A minibinder for an Aeromonas CBS domain-containing protein

The starting design was a 70-residue minibinder that laid two helices against a CBS domain-containing protein from Aeromonas.

Target: MRVAEMMSPAPIAVGVEDPLSQLSELLQSVTFHHFPVLAGGELVGVIKDTDIYRAMVLQGDTGAPLIASQIMTSHPITVGARMSVQSAANLMLSEGVSCLPVLDNAELIGIVTWKDMLKACVESDCFQG

Starting binder: LIEEDERMRRGIPRRVKRLLKARKAGDPKAREMAEGTLEYIDLHHRMERKFIKQLVDMINEKNGLPPPNQ

Co-folded model of the target and the binder:
Amino acid sequence: MRVAEMMSPAPIAVGVEDPLSQLSELLQSVTFHHFPVLAGGELVGVIKDTDIYRAMVLQGDTGAPLIASQIMTSHPITVGARMSVQSAANLMLSEGVSCLPVLDNAELIGIVTWKDMLKACVESDCFQG
Amino acid sequence: LIEEDERMRRGIPRRVKRLLKARKAGDPKAREMAEGTLEYIDLHHRMERKFIKQLVDMINEKNGLPPPNQ
């Protein structure tokens, strides 16, 4: 099984200048926990729900709002659409990440998470299509 | 694993909401609440790493061949 077959396609992305308040509102309207960050259509980072909550705790009631570029993990580890589930899972563990943006011809086409992989392994054989 | 992770995650926004309310009210315990919330987020991160390792072990076991052919 390849990551493109089990990933979350067409993810909701955020912009590098999107404010923390907008990010926190987005969390209330969705059920997923990660957001790619785009600059001019290019993937530049990833934000997890816990990154947003941590920023809210650390910022407090300060006057200067944080924006996505200040919260995100820059230069995210990415994978190609044809990478195997096994290779992607090992990469998550070795790189210390819980999700991997999926690129095809430099285009962001989805995000694969450890939960996506677990669901696929429980509901079907990971290696048979 | 997924249900356990989601249960822990739901505790985070609950704690953040309480913290923000305490800050608006000027509650002197807000600083302690913020520290506790950060510790809880860190705990969730550590548990998530354990879940990922369990997933990787499971995938490798299904793909890993026992050594019958040497």

The first helix ran from the target's Lys115 past Tyr53 to Val57. The second crossed the target's Arg54, then a largely hydrophobic patch around Leu93, Trp114 and Leu118, and ended near Gln86. Nothing was tested at the bench, so all structures and binding effects here are model predictions. Each step altered the incumbent, the best design so far. Below, changed residues are the binder's, and the partners they touch are the target's.

Step 1 made P13A, H44F and R49M. Pro13 had rested on Tyr53, His44 had grazed Thr50, and Arg49 had hydrogen-bonded to the backbone of Leu93 and Val97. The variant was predicted to be the stronger binder and became the incumbent. Ala13 kept Tyr53, Phe44 settled onto Thr50, and Met49 lay against Gly96 and Val97. Nonpolar packing may have outweighed the lost hydrogen bonds, and alanine suits a helix better than proline, but no single change could be credited.

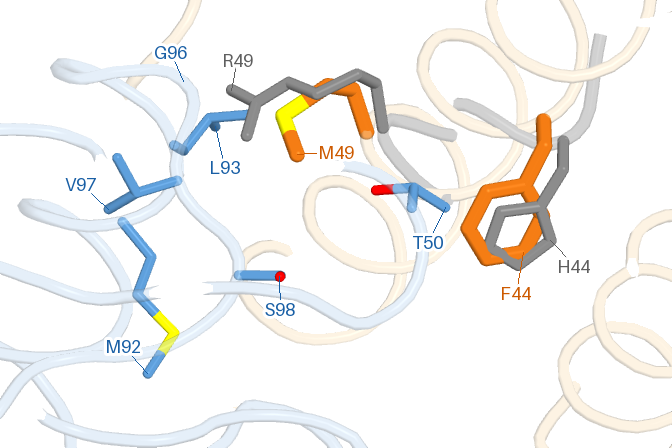
R49M and H44F near the target's Thr50, Leu93, Gly96 and Val97, with old side chains gray, new ones orange and target residues blue. Dashes in these pictures mark polar contacts in a single prediction; the text counts only contacts that most of the models share.

Step 2 tried V16Y and I41K. Val16 had touched Tyr53 and Met56, while Ile41 had covered Thr50, Tyr53 and Arg54. The binder's modelled hold loosened greatly. Tyr16 reached Tyr53, Arg54 and Val57, but Lys41 kept only Thr50. The large ring may have crowded its neighbours, and lysine brought a positive charge near the target's Arg54.

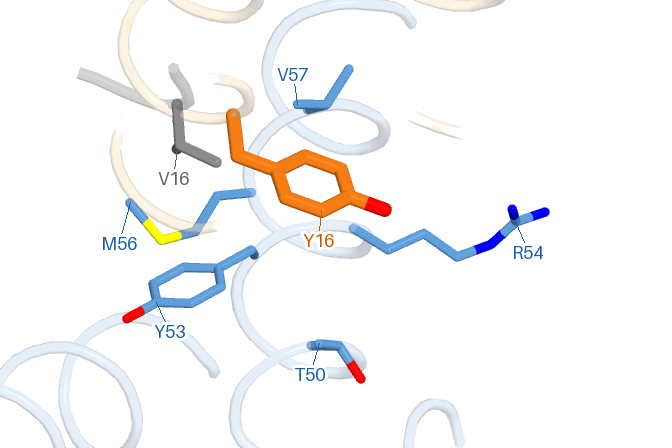
V16Y with the target's Tyr53, Arg54, Met56 and Val57.

Step 3 combined H45E, D57N and N63L. His45 had only brushed Gly96, Asp57 had no regular partner, and Asn63 had hydrogen-bonded to Gln86. The predicted interaction was strengthened, and all three changes were carried forward. Glu45 formed salt bridges with Lys48 and Arg54 and a hydrogen bond to Thr50. Leu63 leaned on Gln86, and Asn57 stayed off the interface. An acid between two positive target residues was the likeliest explanation, though it was never tested alone.

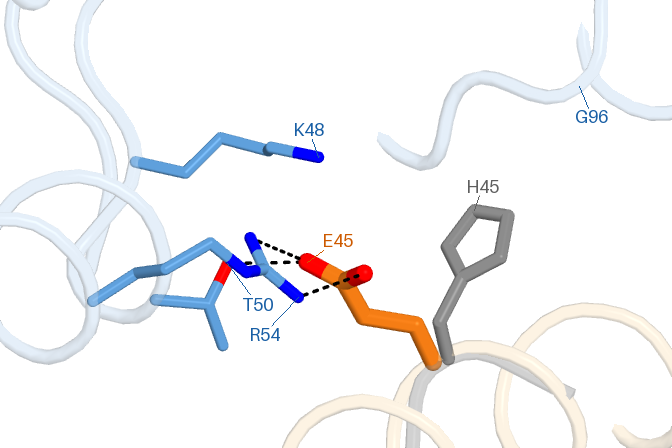
H45E with the target's Lys48, Thr50, Arg54 and Gly96.

Step 4 made L38Q, L55G and I59L. Leu38 had sat on Arg54, Val57 and Leu58, Leu55 on Trp114, Met117 and Leu118, and Ile59 on Val85, Gln86 and Cys121. The computed association was far weaker than in the incumbent. Gln38 and Gly55 hardly reached the target, and Leu59 lost Gln86. Stripping two hydrophobic patches probably did the damage, and glycine also tends to destabilize helices.

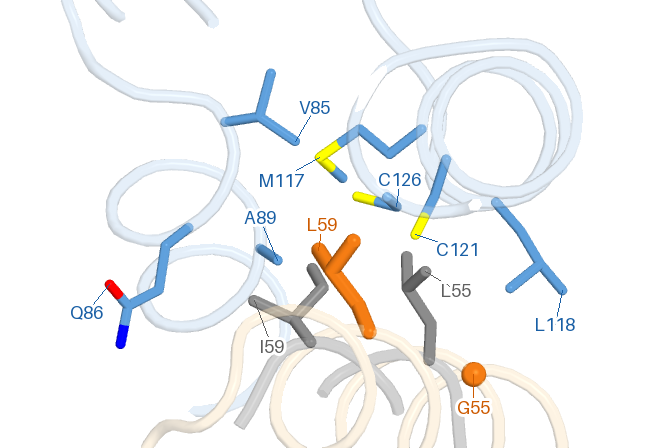
I59L and L55G near the target's Val85, Gln86, Met117, Leu118 and Cys121.

Step 5 tried D5E, N60A and K62Y. Asp5 had touched Trp114 and paired with Lys115, and Asn60 had hydrogen-bonded to Gln86. Lys62 had bonded to the Cys121 backbone while lying on Phe127. Predicted binding came out weaker. Glu5 kept its contacts, but Ala60 and Tyr62 lost the hydrogen bonds, and the binder's Glu6 let go of the target's His33 and Lys115. Those polar losses plausibly added up.

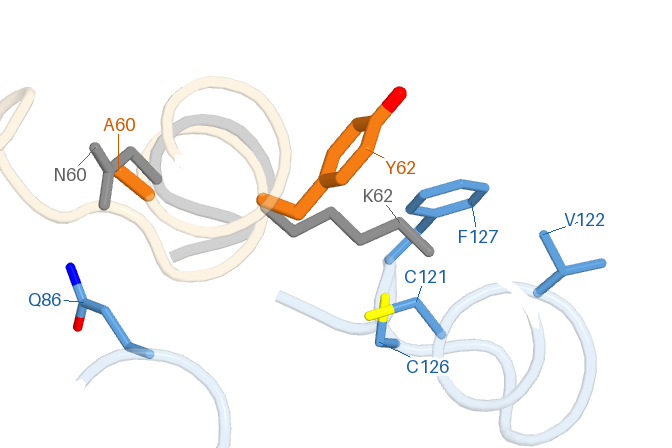
K62Y and N60A near the target's Gln86, Cys121 and Phe127.

Step 6 made K21E and Q54A, at two positions without lasting target contact. According to the model, binding was essentially unaffected, and the incumbent stayed. Neither new residue engaged the target, which likely explained the result. A new salt bridge from the binder's Arg23 to the target's Asp61 brought no evident gain.

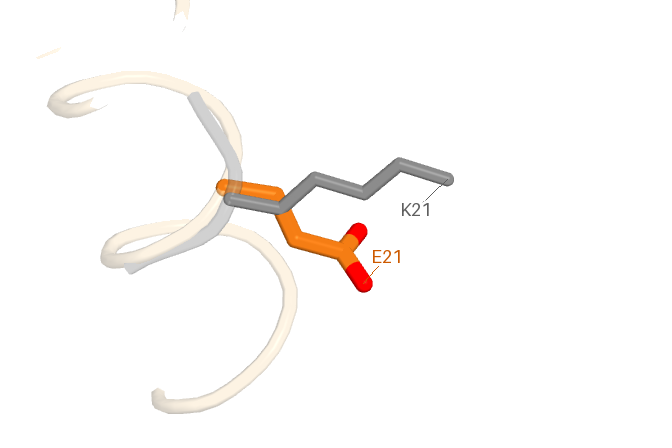
K21E, with no target residue close enough to be drawn.

Step 7 combined I41V, F44N and L55Q. Ile41 had spanned Thr50, Tyr53 and Arg54, Phe44 had rested on Thr50, and Leu55 on Trp114, Met117 and Leu118. This variant was predicted to be the weaker binder. Val41 reached only Thr50, Asn44 scarcely met it, and Gln55 lost Met117. Smaller or more polar side chains apparently covered these surfaces less well.

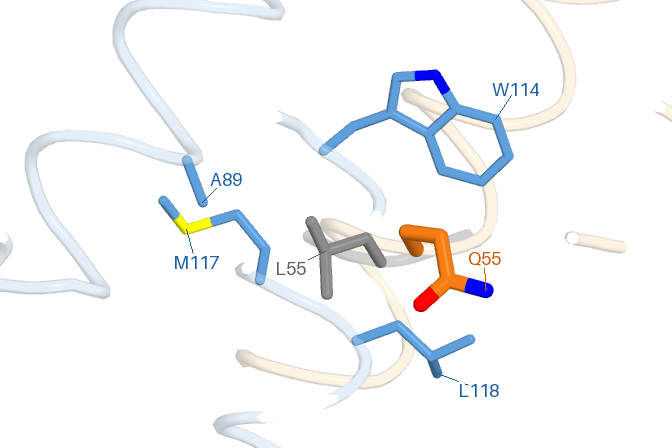
L55Q with the target's Trp114, Met117 and Leu118.

Step 8 tried L38S, L55F and V56I. Leu38 had covered Arg54, Val57 and Leu58, Leu55 had lain beside Trp114, and Val56 had touched Ala89, Asn90 and Leu93. The predicted hold loosened. Ser38 left the interface, Phe55 gained Ala89 and Cys121 but gave up Trp114, and Ile56 lost Asn90. Extra bulk at the latter two sites seemingly could not make up for the missing Leu38.

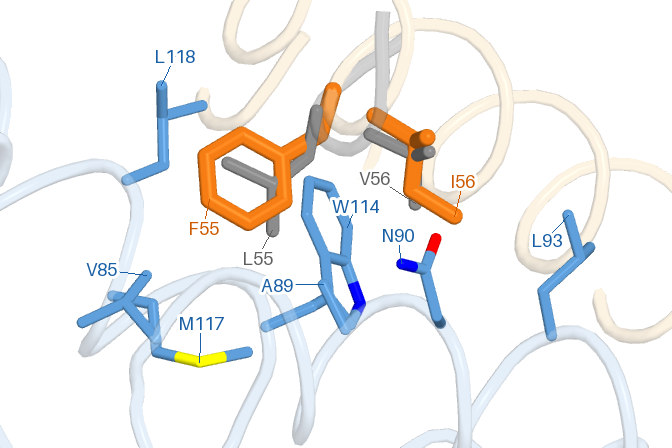
L55F and V56I near the target's Ala89, Asn90, Leu93, Trp114 and Met117.

Step 9 made R9Y and K62R. Arg9 had touched His33 and formed a salt bridge with Asp49, despite lying near the like-charged Lys115. Lys62 had held the Cys121 backbone and Phe127. The modelled interaction was weakened. Tyr9 touched His33 and Asp49 and hydrogen-bonded to Tyr53, while Arg62 kept lysine's contacts. The lost bridge to Asp49 was the main suspect, although the binder's Glu6 also lost its bond to His33.

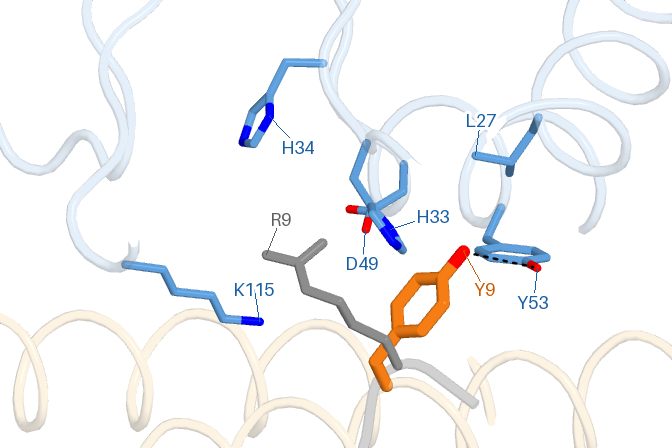
R9Y with the target's His33, Asp49, Tyr53 and Lys115.

Step 10 paired E6A with M58I. Glu6 had hydrogen-bonded to His33 and formed a salt bridge with Lys115, and Met58 had lain on Leu118. The association was computed to be weaker than the incumbent's. Ala6 had no stable partner, and Ile58 only skimmed Leu118. Losing the charge, methionine's reach, or both could account for it.

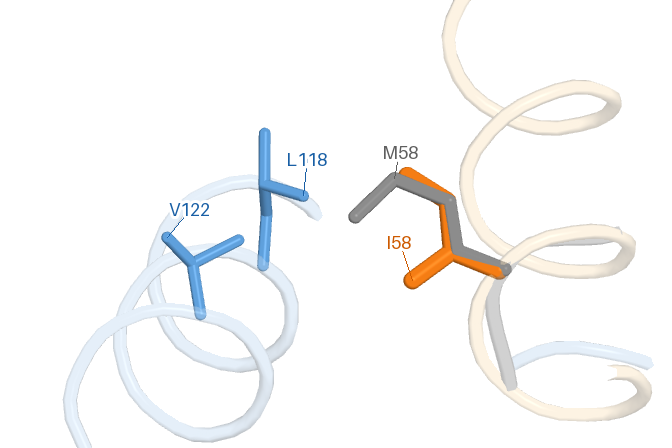
M58I beside the target's Leu118 and Val122.

Step 11 tried R23Y, M49Y and K62I. Arg23 had hydrogen-bonded to the backbone of Met56 and Val57, Met49 had lain along Gly96, Val97 and Ser98, and Lys62 had bonded to the Cys121 backbone. Binding came out weaker in the prediction. Tyr23 kept the bond to Val57 but not Met56, Tyr49 shifted to Leu93, and Ile62 touched Cys121 without bonding. Long, flexible side chains may have reached these backbone sites more easily.

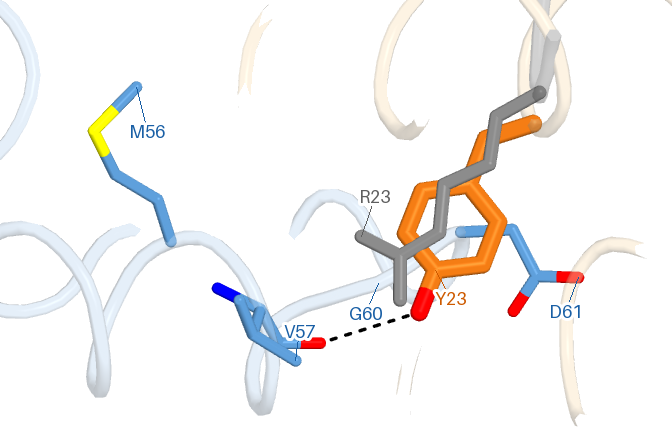
R23Y near the target's Met56, Val57 and Gly60.

Step 12 combined R23W, F51W and I59Y. Arg23 had held the Met56 and Val57 backbone, Phe51 had rested on Trp114, and Ile59 on Val85, Gln86 and Cys121. The model indicated decreased binding. Trp23 lay on Gly60 and Asp61 with neither backbone bond, and Trp51 added no partner. Tyr59 traded Gln86 for a hydrogen bond to the Met117 backbone, which apparently did not repay the losses.

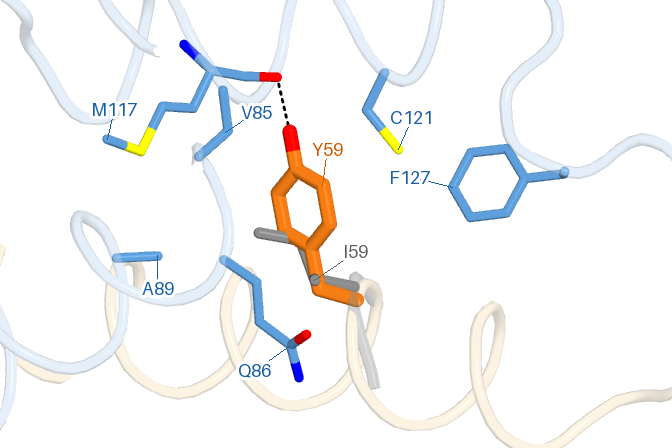
I59Y with the target's Val85, Gln86, Met117 and Cys121.

Step 13 made E6H, R23F and K62F. Glu6 had engaged His33 and Lys115, Arg23 the backbone of Met56 and Val57, and Lys62 that of Cys121. The variant was predicted to be a much weaker binder. His6 barely reached Lys115, Phe23 lay on Gly60 and Asp61, and Phe62 kept only Phe127. Removing three separate polar anchors together probably explained the size of the drop.

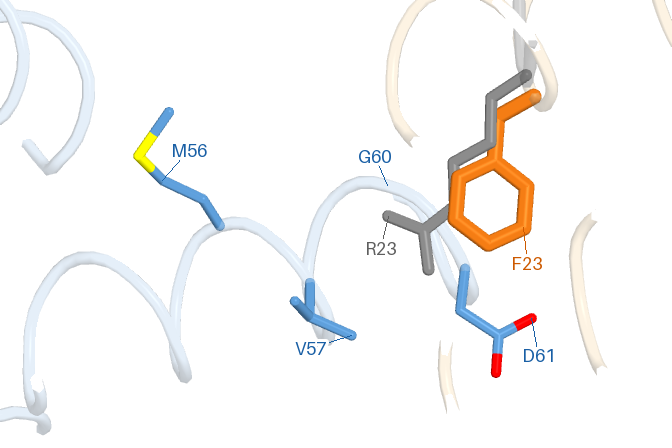
R23F near the target's Met56, Val57, Gly60 and Asp61.

Step 14 tried L1M and A13K. Leu1 had touched Trp114 and Leu118, and Ala13 had touched Tyr53. The predicted hold tightened, and this variant became the incumbent. Met1 and Lys13 kept the same partners, while the binder's Glu48 lost a hydrogen bond to the target's Ser98. The contacts did not explain the gain.

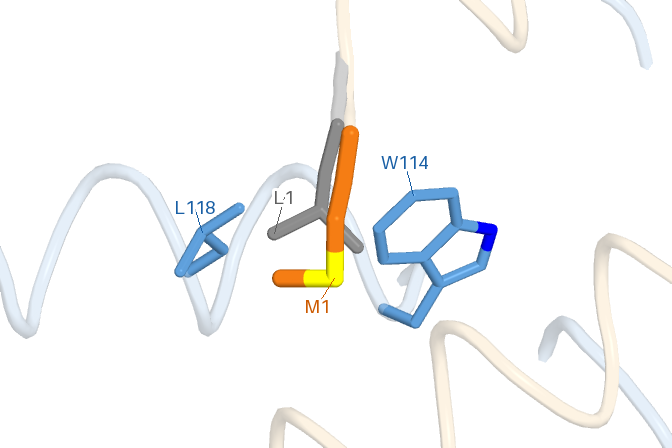
L1M with the target's Trp114 and Leu118.

Step 15 combined L38P, I41V and L65M. Leu38 had covered Arg54, Val57 and Leu58, Ile41 had covered Thr50, Tyr53 and Arg54, and Leu65 had touched Gln86. The computed interaction was weakened. Pro38 retained only Val57, Val41 lost Tyr53, and Met65 stayed on Gln86. Thinner packing was again a likely cause, and proline may have strained the helix.

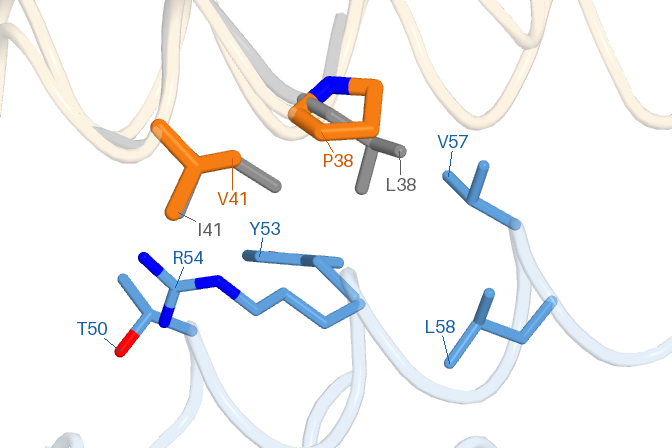
I41V and L38P near the target's Thr50, Tyr53, Arg54, Val57 and Leu58.

Step 16 made I52F, K62Y and P68H. Ile52 had nestled among Met92, Leu93, Ser98 and Trp114, Lys62 had held Cys121 and Phe127, and Pro68 had touched Asn90. The modelled association was weaker than in the incumbent. Tyr62 and His68 came away from the target. Phe52 gained Ala89 and Met117 but lost Ser98, and the binder's Leu55 and Val56 lost those same two new partners, suggesting that the ring displaced its neighbours.

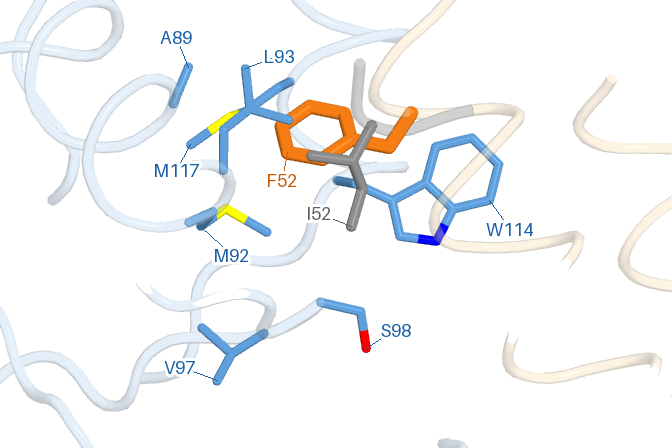
I52F with the target's Ala89, Met92, Leu93, Ser98, Trp114 and Met117.

The best design overall came from step 14. It carried L1M, P13K, H44F, H45E, R49M, D57N and N63L, and was predicted to bind far better than the start, with a confidently modelled interface.

Final binder: MIEEDERMRRGIKRRVKRLLKARKAGDPKAREMAEGTLEYIDLFERMEMKFIKQLVNMINEKLGLPPPNQ

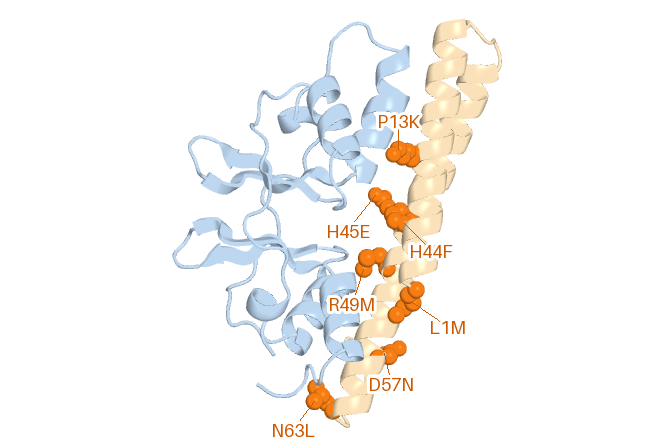
The whole final complex, with the target pale blue, the binder pale orange and side chains that differ from the start as orange spheres.

The predictions favored a binder that covered two hydrophobic areas with well-fitted side chains, though grouped changes left each position's share uncertain. The binder's Val16, Leu38 and Ile41 covered the target's Thr50 to Leu58, with Phe44 on Thr50. Its Phe51, Ile52, Leu55, Val56, Met58 and Ile59 covered the target's surface around Leu93, Trp114, Leu118 and Cys121, with flexible Met49 alongside.

Around those areas, the predictions favored acids at binder positions 5 and 6 facing the target's Lys115, and at 45 facing its Lys48 and Arg54. They also favored the binder's Arg9 opposite the target's Asp49, and its Arg23 and Lys62 as hydrogen-bond donors to the target's backbone. Variants fared worse in the model when they shrank the central hydrophobic residues or made them polar, put glycine or proline into the second helix, or placed aromatic rings on the polar anchors or at 16, 49, 52, 55 or 59.